The target is a Cupin type-2 domain-containing protein from Microbacteriaceae.

Target sequence: MNSTSPSNGVVSGADIRIGTGGSRRFVGAEHGAEVSYFFVENQPGEGPGLHWHPYPETWVVIEGIASIAVGEETFVAGAGDTATGPAFIPHRFTNVGDGVLRIIGIHASATIIQTFLDED

Starting minibinder sequence: MRREEEARRRAARRILRELGENFPEILEFTRRRLSPGEYERSKRQLERWYRFYERGDLEAFLEDLEF

Predicted complex (target, then binder):
């Protein structure tokens, strides 16, 4: 791990960016935090495959419209909305709007552990 | 580096305990929600982790979590 030393404990968004897009991955264990998160930008129709974590997850929609499936239930969430998923319960979300979906998925763990169930 | 390792260990210990303490419920829930193939893949990973819990083998669990 490269040691990054922000003067006030700030982690730069550029330092946790995934690839060249706007998505970011924050692993709490690397930064003295007990939670981790993904900040995700999805184009219409995009979203992760069905997966679960051994800890709960909280989603906050920043921009756009998501369809979020948690277990047997499905919700539609827009900007400012919050949804939750319990540990071990499979979930996914899909951008069902016409523009970009910006959503933060907060993992109740200092490490990120994902089990994908049926991924192509 | 030592603080990161401690945080990873705390998270792993909590996960392993919760998995072990709730194992039958976790298996039943996943059986209900998944196709047979998906269930078998999830079950293999869960059973492997459960064995680490039974043995109290946090180090083996941590190694299994490496990406």
């Amino acid at each position: 791990m490269n040691s990054t030393s922000p003067s006030n404990g700030v982690v730069s968004g550029a330092d946790i960016r995934i690839g060249t897009g706007g998505s970011r991955r924050f692993v709490g264990a690397e930064h003295g935090a007990e939670v981790s998160y993904f900040f995700v930008e999805n184009q219409p129709g995009e979203g992760p495959g069905l997966h679960w974590h051994p800890y709960p997850e909280t989603w906050v929609v920043i921009e756009g419209i998501a369809s979020i499936a948690v277990g047997e239930e499905t919700f539609v969430a827009g900007a400012g909305d919050t949804a939750t998923g319990p540990a071990f319960i499979p979930h996914r979300f899909t951008n069902v709007g016409d523009g970009v979906l910006r959503i933060i998925g907060i993992h109740a763990s200092a490490t990120i552990i994902q089990t994908f169930l049926d991924e192509d | 580096m030592r603080r990161e390792e401690e945080a990873r260990r705390r998270a792993a210990r909590r996960i392993l305990r919760e998995l072990g303490e709730n194992f039958p419920e976790i298996l039943e829930f996943t059986r209900r929600r998944l196709s047979p193939g998906e269930y078998e893949r999830s079950k293999r990973q869960l059973e492997r982790w459960y064995r680490f819990y039974e043995r109290g083998d946090l180090e083996a669990f941590l190694e299994d979590l490496e990406f």

All structures and outcomes described here come from a computational model and have not been checked by experiment.

## Round 1: Positions 4 and 66

Glu4Leu and Glu66Arg greatly improved predicted binding, and this design became the incumbent. The starting binder had no reliable placement on the target. Now Leu4, in its first helix, lay against target Glu30, and Arg66, in its tail, formed a backbone-to-backbone hydrogen bond with target Gln114. Removing two negative charges may have suited this acidic target, though neither edit was tested alone.

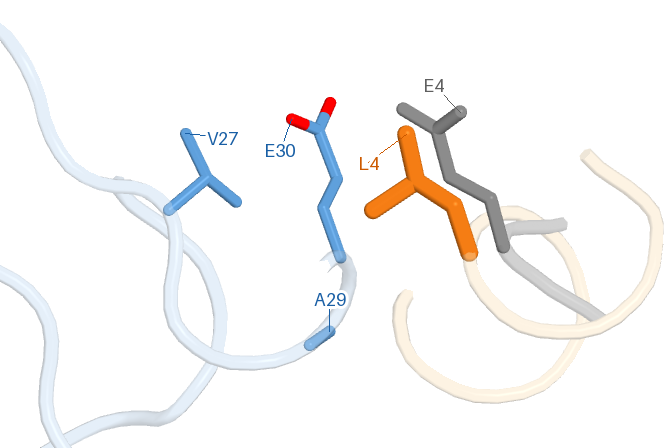
Glu4Leu near target Val27, Ala29 and Glu30, with the old binder overlaid on the new pose, the old side chain gray, the new one orange and target residues blue. In every panel, a dashed line is a polar contact in that particular model; the discussion ignores those that don't recur across predictions.

## Round 2: Position 38

Glu38Asn, in the second helix, was predicted to strengthen binding and was kept. The glutamate had rested on target Leu117, whereas the asparagine hydrogen-bonded to target Glu72. Binder Leu34 and Ser35 also gained contact with target Gly71 and Glu72, respectively. A small neutral amide probably approached Glu72 more easily than another carboxylate could.

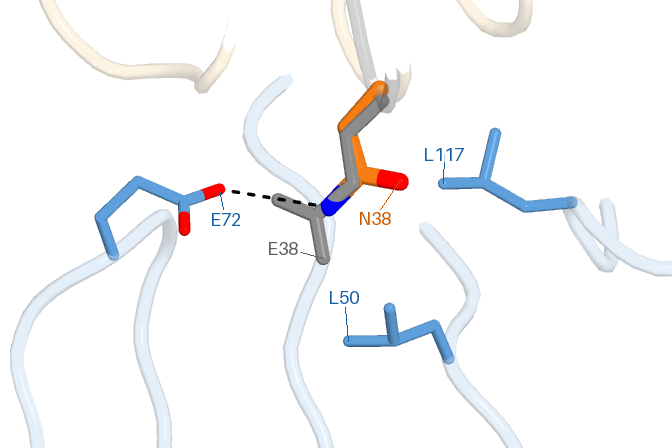
Glu38Asn with target Leu50, Glu72 and Leu117.

## Round 3: Positions 7 and 46

With Ala7Tyr and Leu46Phe, the modelled interaction got much weaker, so the incumbent stayed. Binder Ala7 had grazed target Ala29 and Thr111, while tyrosine reached Ala29, Gly32 and Ala110. In the second helix, Phe46 met target Trp52 and Phe88, as leucine had. However, binder Gln45 left target Leu117, and the tail lost its bond to target Gln114. The added bulk may have displaced these other contacts.

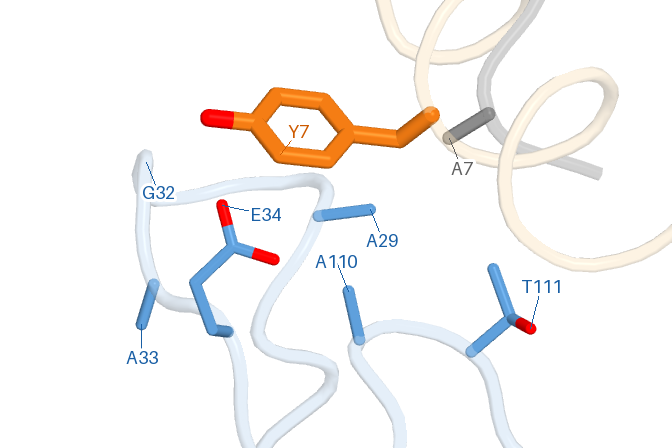
Ala7Tyr with target residues including Ala29, Gly32, Ala110 and Thr111.

## Round 4: Positions 3 and 4

Arg3Tyr and Leu4Tyr reduced predicted binding and were dropped. Binder position 3 shifted from target Pro6 to Thr4, and position 4 added target Ala29 to its contact with Glu30. These small changes did not explain the decline.

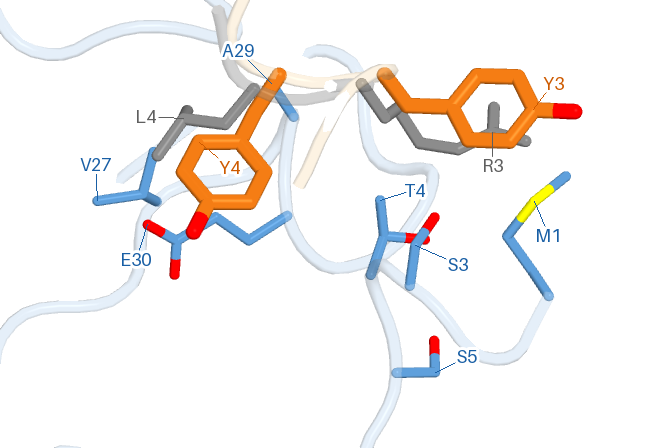
Arg3Tyr and Leu4Tyr with target residues including Thr4, Ala29 and Glu30.

## Round 5: Positions 19 and 65

The design with Leu19Asp and Leu65Phe was expected to be a far weaker binder and was set aside. In the incumbent, Leu19 brushed target Phe88 and Leu65 sat on target Ile113, but the variant could not be placed reliably. A charge beside an aromatic ring, a bulkier tail, or both may have been responsible.

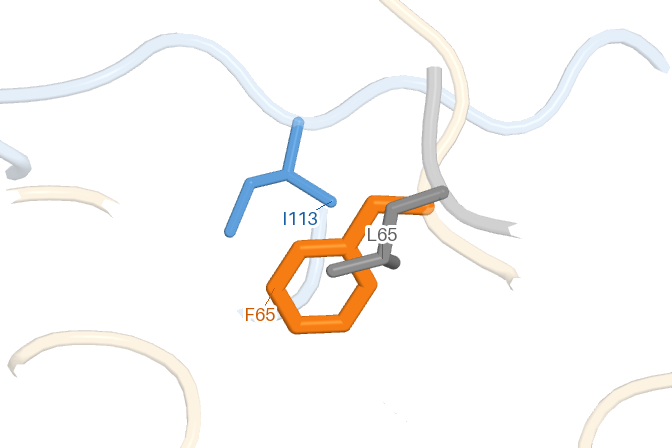
Leu65Phe with target Ile113.

## Round 6: Positions 11 and 19

Ala11Ser and Leu19Val, both in the first helix, made the modelled interaction stronger and joined the incumbent. Alanine had only skimmed target Thr111, whereas serine sat against it and formed a hydrogen bond. Valine made fuller contact with target Phe88 than leucine had. Either the new hydroxyl or a closer nonpolar fit could have supplied the gain.

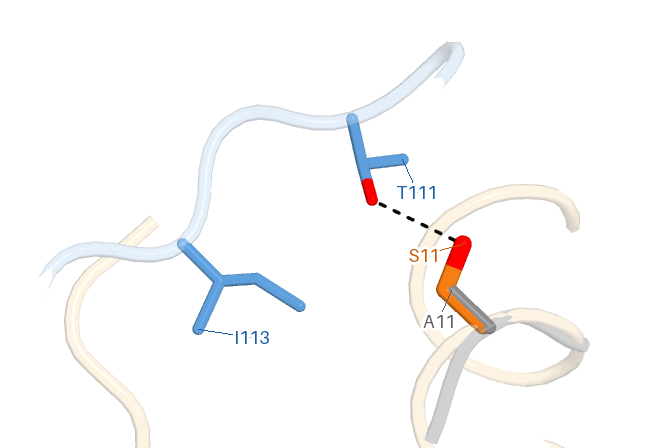
Ala11Ser with target Thr111 and Ile113.

## Round 7: Positions 18 and 30

Glu18Trp and Thr30Ser sharply reduced predicted binding, and neither was kept. In the first helix, Glu18 had lightly touched target Phe88, and Thr30 had lain across target Phe88 and Ile89. Afterward, no dependable pose emerged. Serine lacks threonine's methyl group and tryptophan needs much more room, so either might have spoiled the fit.

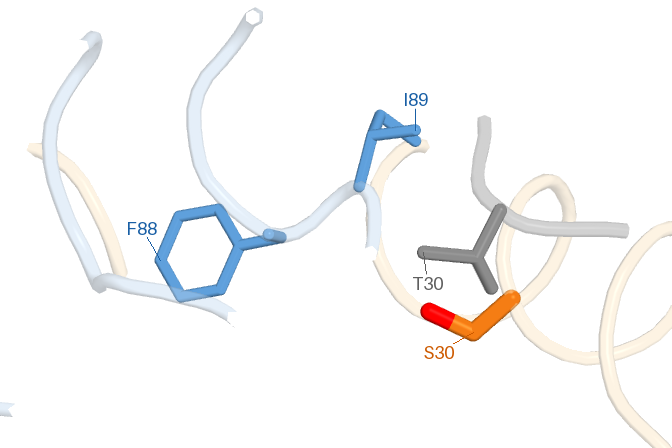
Thr30Ser with target Phe88 and Ile89.

## Round 8: Positions 3 and 46

Arg3Leu and Leu46Lys were predicted to weaken binding greatly, leaving the incumbent in place. Binder position 3 lost its faint contact with target Ala29. Lys46 still met target Trp52 and Phe88, but probably fitted this nonpolar patch less well than leucine. Binder Arg33 also lost its backbone bond to target Glu72, while binder Gln45 and Phe67 came away from target Leu117 and Thr111, respectively.

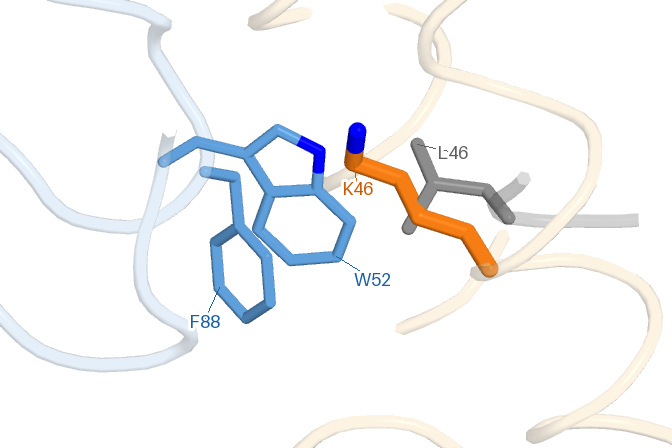
Leu46Lys with target Trp52 and Phe88.

## Round 9: Positions 19 and 26

After Val19Glu and Ile26Trp, the modelled interaction was far weaker, and both edits were discarded. The two original first-helix residues had pressed against target Phe88. The binder now adopted a different pose, with Glu19 just reaching target Thr115 and Trp26 contacting target Pro54, Phe88 and Ile113. Charge or extra bulk near Phe88 plausibly forced the rearrangement.

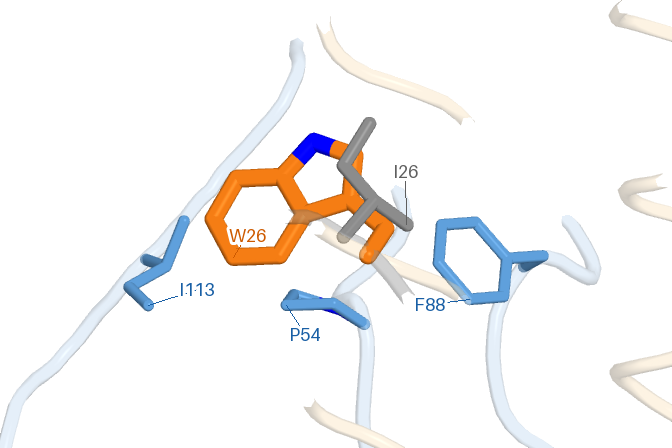
Ile26Trp with target Pro54, Phe88 and Ile113, the old binder overlaid on the new pose.

## Round 10: Positions 41 and 66

Arg41His and Arg66Lys lowered predicted binding by a large margin and were not retained. His41, in the second helix, kept arginine's contact with target Leu117, and Lys66 kept the backbone bond to target Gln114. Yet binder Asn38 lost its hydrogen bond to target Glu72, and binder Gln45 lost those to target Trp52 and the Phe116 backbone. The cost seemed to fall on polar contacts beyond the edited sites.

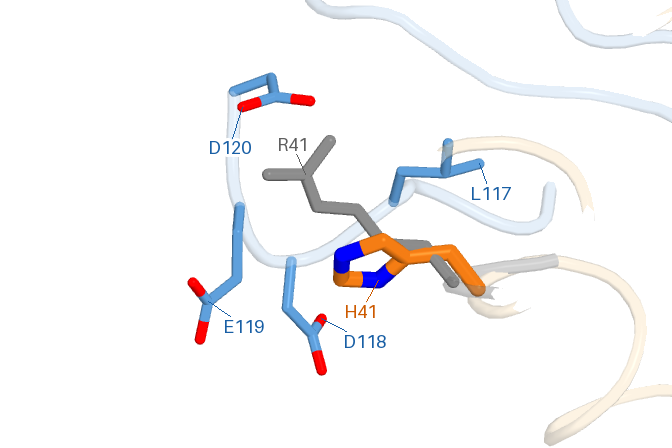
Arg41His with target Leu117, Asp118, Glu119 and Asp120.

## Round 11: Position 46

Leu46Tyr alone gave what was expected to be a much weaker binder, so leucine stayed. Both side chains contacted target Trp52 and Phe88, but contacts along the first helix changed. Binder Ser11 lost target Thr111, hydrogen bond included, and binder Thr30 lost target Ile89. Binder Leu4 gained target Ala29 and His31, and binder Arg8 gained Thr111. Together with the phenylalanine and lysine variants, this suggested that the site needed leucine's compact, nonpolar shape.

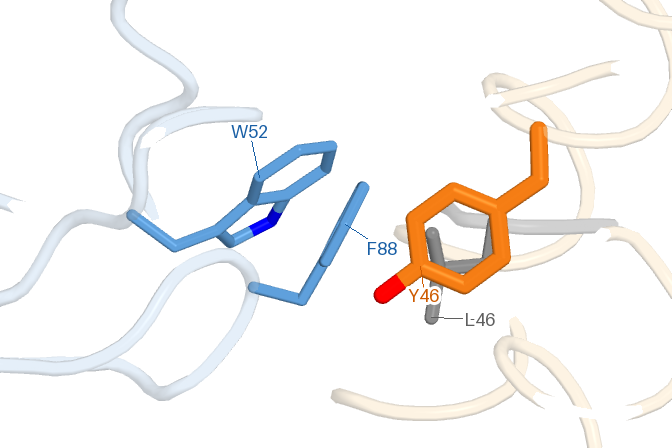
Leu46Tyr with target Trp52 and Phe88.

## Round 12: Position 41

Arg41Lys reduced predicted binding and was rejected. Lysine preserved the positive charge and the contact with target Leu117, but binder Gln45 slipped off that leucine. Arginine's longer reach or flat guanidinium group may have supported this region in a way that neither lysine nor histidine could.

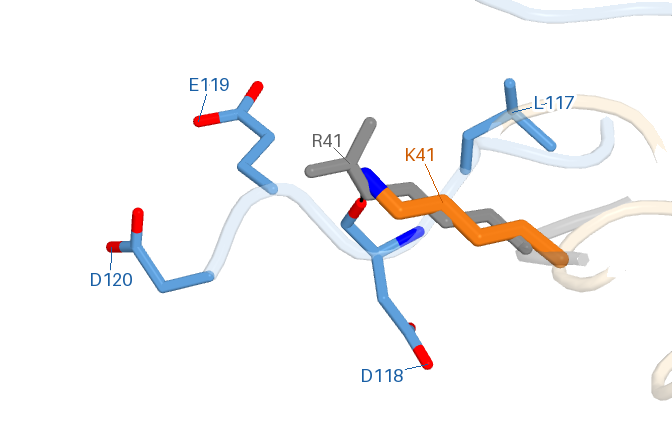
Arg41Lys with target Leu117, Asp118, Glu119 and Asp120.

## Round 13: Positions 11 and 15

Ser11Gly and Ile15Val left predicted binding essentially unchanged, and the incumbent remained. Valine rested on target Pro54 as isoleucine had. Glycine gave up serine's hydrogen bond and packing with target Thr111, and binder Phe67 also left that residue, while binder Arg8 moved onto it. The serine bond therefore appeared dispensable here, perhaps because other changes compensated.

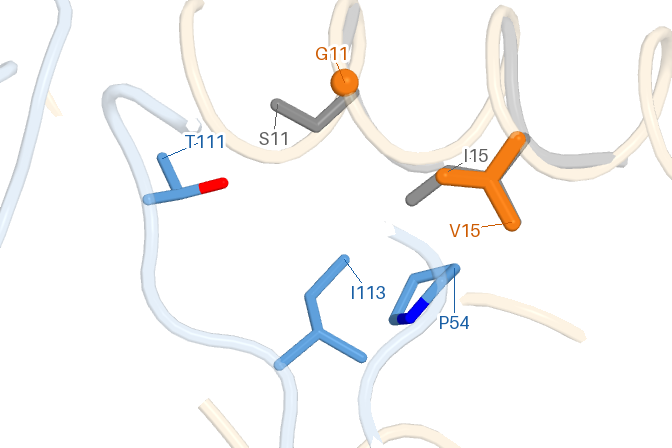
Ser11Gly and Ile15Val with target Pro54, Thr111 and Ile113.

## Round 14: Positions 38 and 67

Asn38His and Phe67Ile made the modelled interaction much weaker and were dropped. Histidine kept asparagine's hydrogen bond to target Glu72 and contact with Leu117, adding target Leu50. At the binder's end, phenylalanine had spanned target Thr111 and Ile113, but isoleucine reached only Ile113. Binder Arg66 lost its bond to target Gln114, and binder Gln45 lost target Leu117. Crowding at position 38 or a loosened tail could account for this.

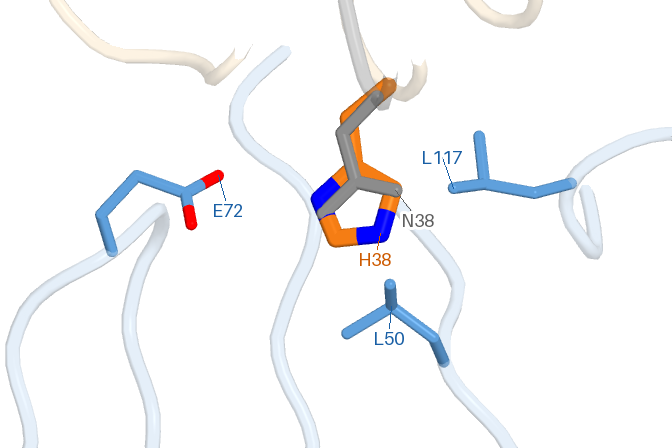
Asn38His with target Leu50, Glu72 and Leu117.

## Round 15: Position 30

Thr30Ile was predicted to weaken binding severely, so threonine was retained. Isoleucine touched the same target residues, Phe88 and Ile89. However, binder Arg33 lost its backbone bond to target Glu72, and binder Gln45 lost its bond to target Trp52 and its contact with Leu117. Since the variant containing serine also fared poorly, this site probably favored threonine's particular size and shape over greater hydrophobicity.

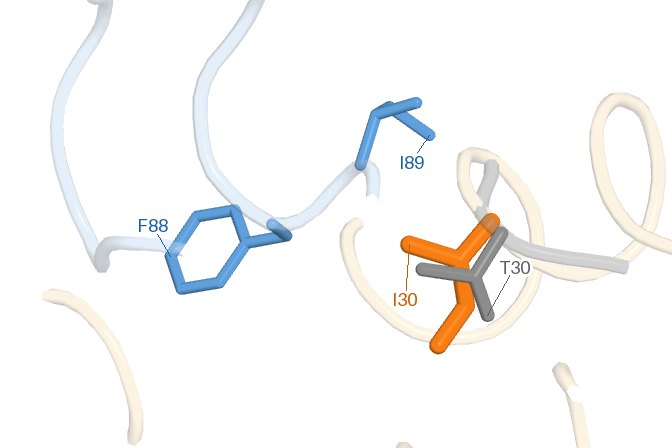
Thr30Ile with target Phe88 and Ile89.

## Round 16: Positions 7 and 66

With Ala7Gly and Arg66Glu, predicted binding fell steeply, and the incumbent stood. Glycine still grazed target Ala29 and Thr111, and glutamate preserved the backbone bond to target Gln114. Binder Gln45 gained packing and a hydrogen bond with target Asp118, but binder Arg33 lost its bond to target Glu72, and binder Asn38 left target Leu117. Glycine may have loosened the helix, or the acidic target may have repelled the restored negative charge.

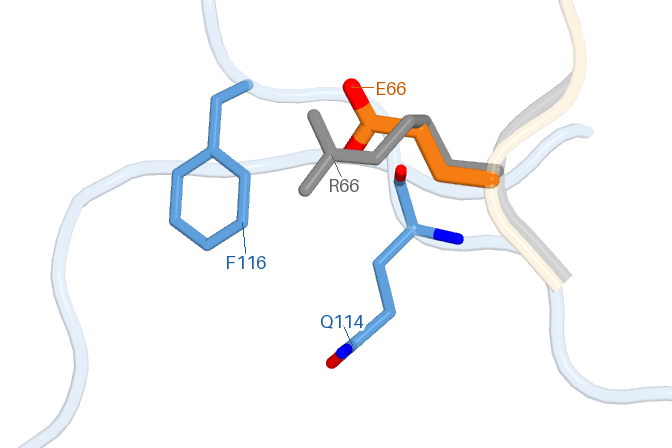
Arg66Glu with target Gln114 and Phe116.

## What the target favors

The best design came from round 6 and carried Glu4Leu, Ala11Ser, Leu19Val, Glu38Asn and Glu66Arg. It had a confidently modelled interface and was predicted to bind far more strongly than the start.

Final sequence: MRRLEEARRRSARRILREVGENFPEILEFTRRRLSPGNYERSKRQLERWYRFYERGDLEAFLEDLRF

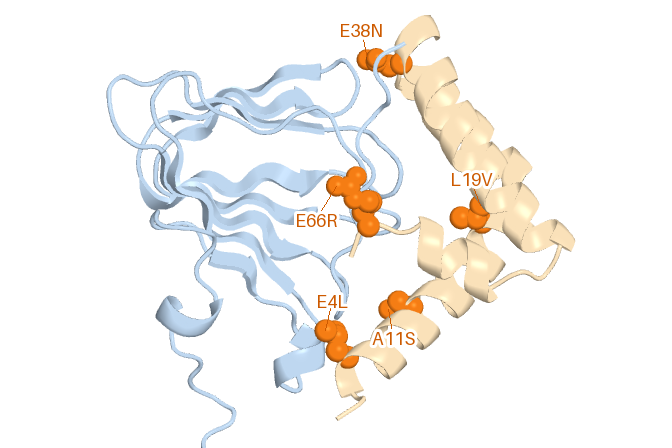
The whole final complex, with the target pale blue, the binder pale orange and side chains that differ from the start as orange spheres.

The predictions favored a closely fitted, largely nonpolar core over target Trp52, Pro54, Phe88 and Ile89. The binder supplied compact side chains at Ile15, Val19, Ile26, Thr30 and Leu46, alongside the aromatic Phe29 and Trp49, which were never varied. Single edits gave the clearest support for keeping Thr30 and Leu46.

Around that core, the model preferred neutral amides, with binder Asn38 bonding to target Glu72 and binder Gln45 to target Trp52 and the Phe116 backbone. It also preferred arginine at binder position 41, against target Leu117. The favored tail had Arg66 bonded through its backbone to target Gln114, between the hydrophobic Leu65 and Phe67 on target Ile113. Near the other end, binder Leu4 lay on target Glu30, while positions 11 and 15 tolerated smaller residues together.

The predictions argued against enlarging binder positions 30 and 46 or replacing Arg41, even with lysine. Less directly, because those edits came in pairs, they also disfavored charges at core positions 19 and 46 and an acidic residue at position 66.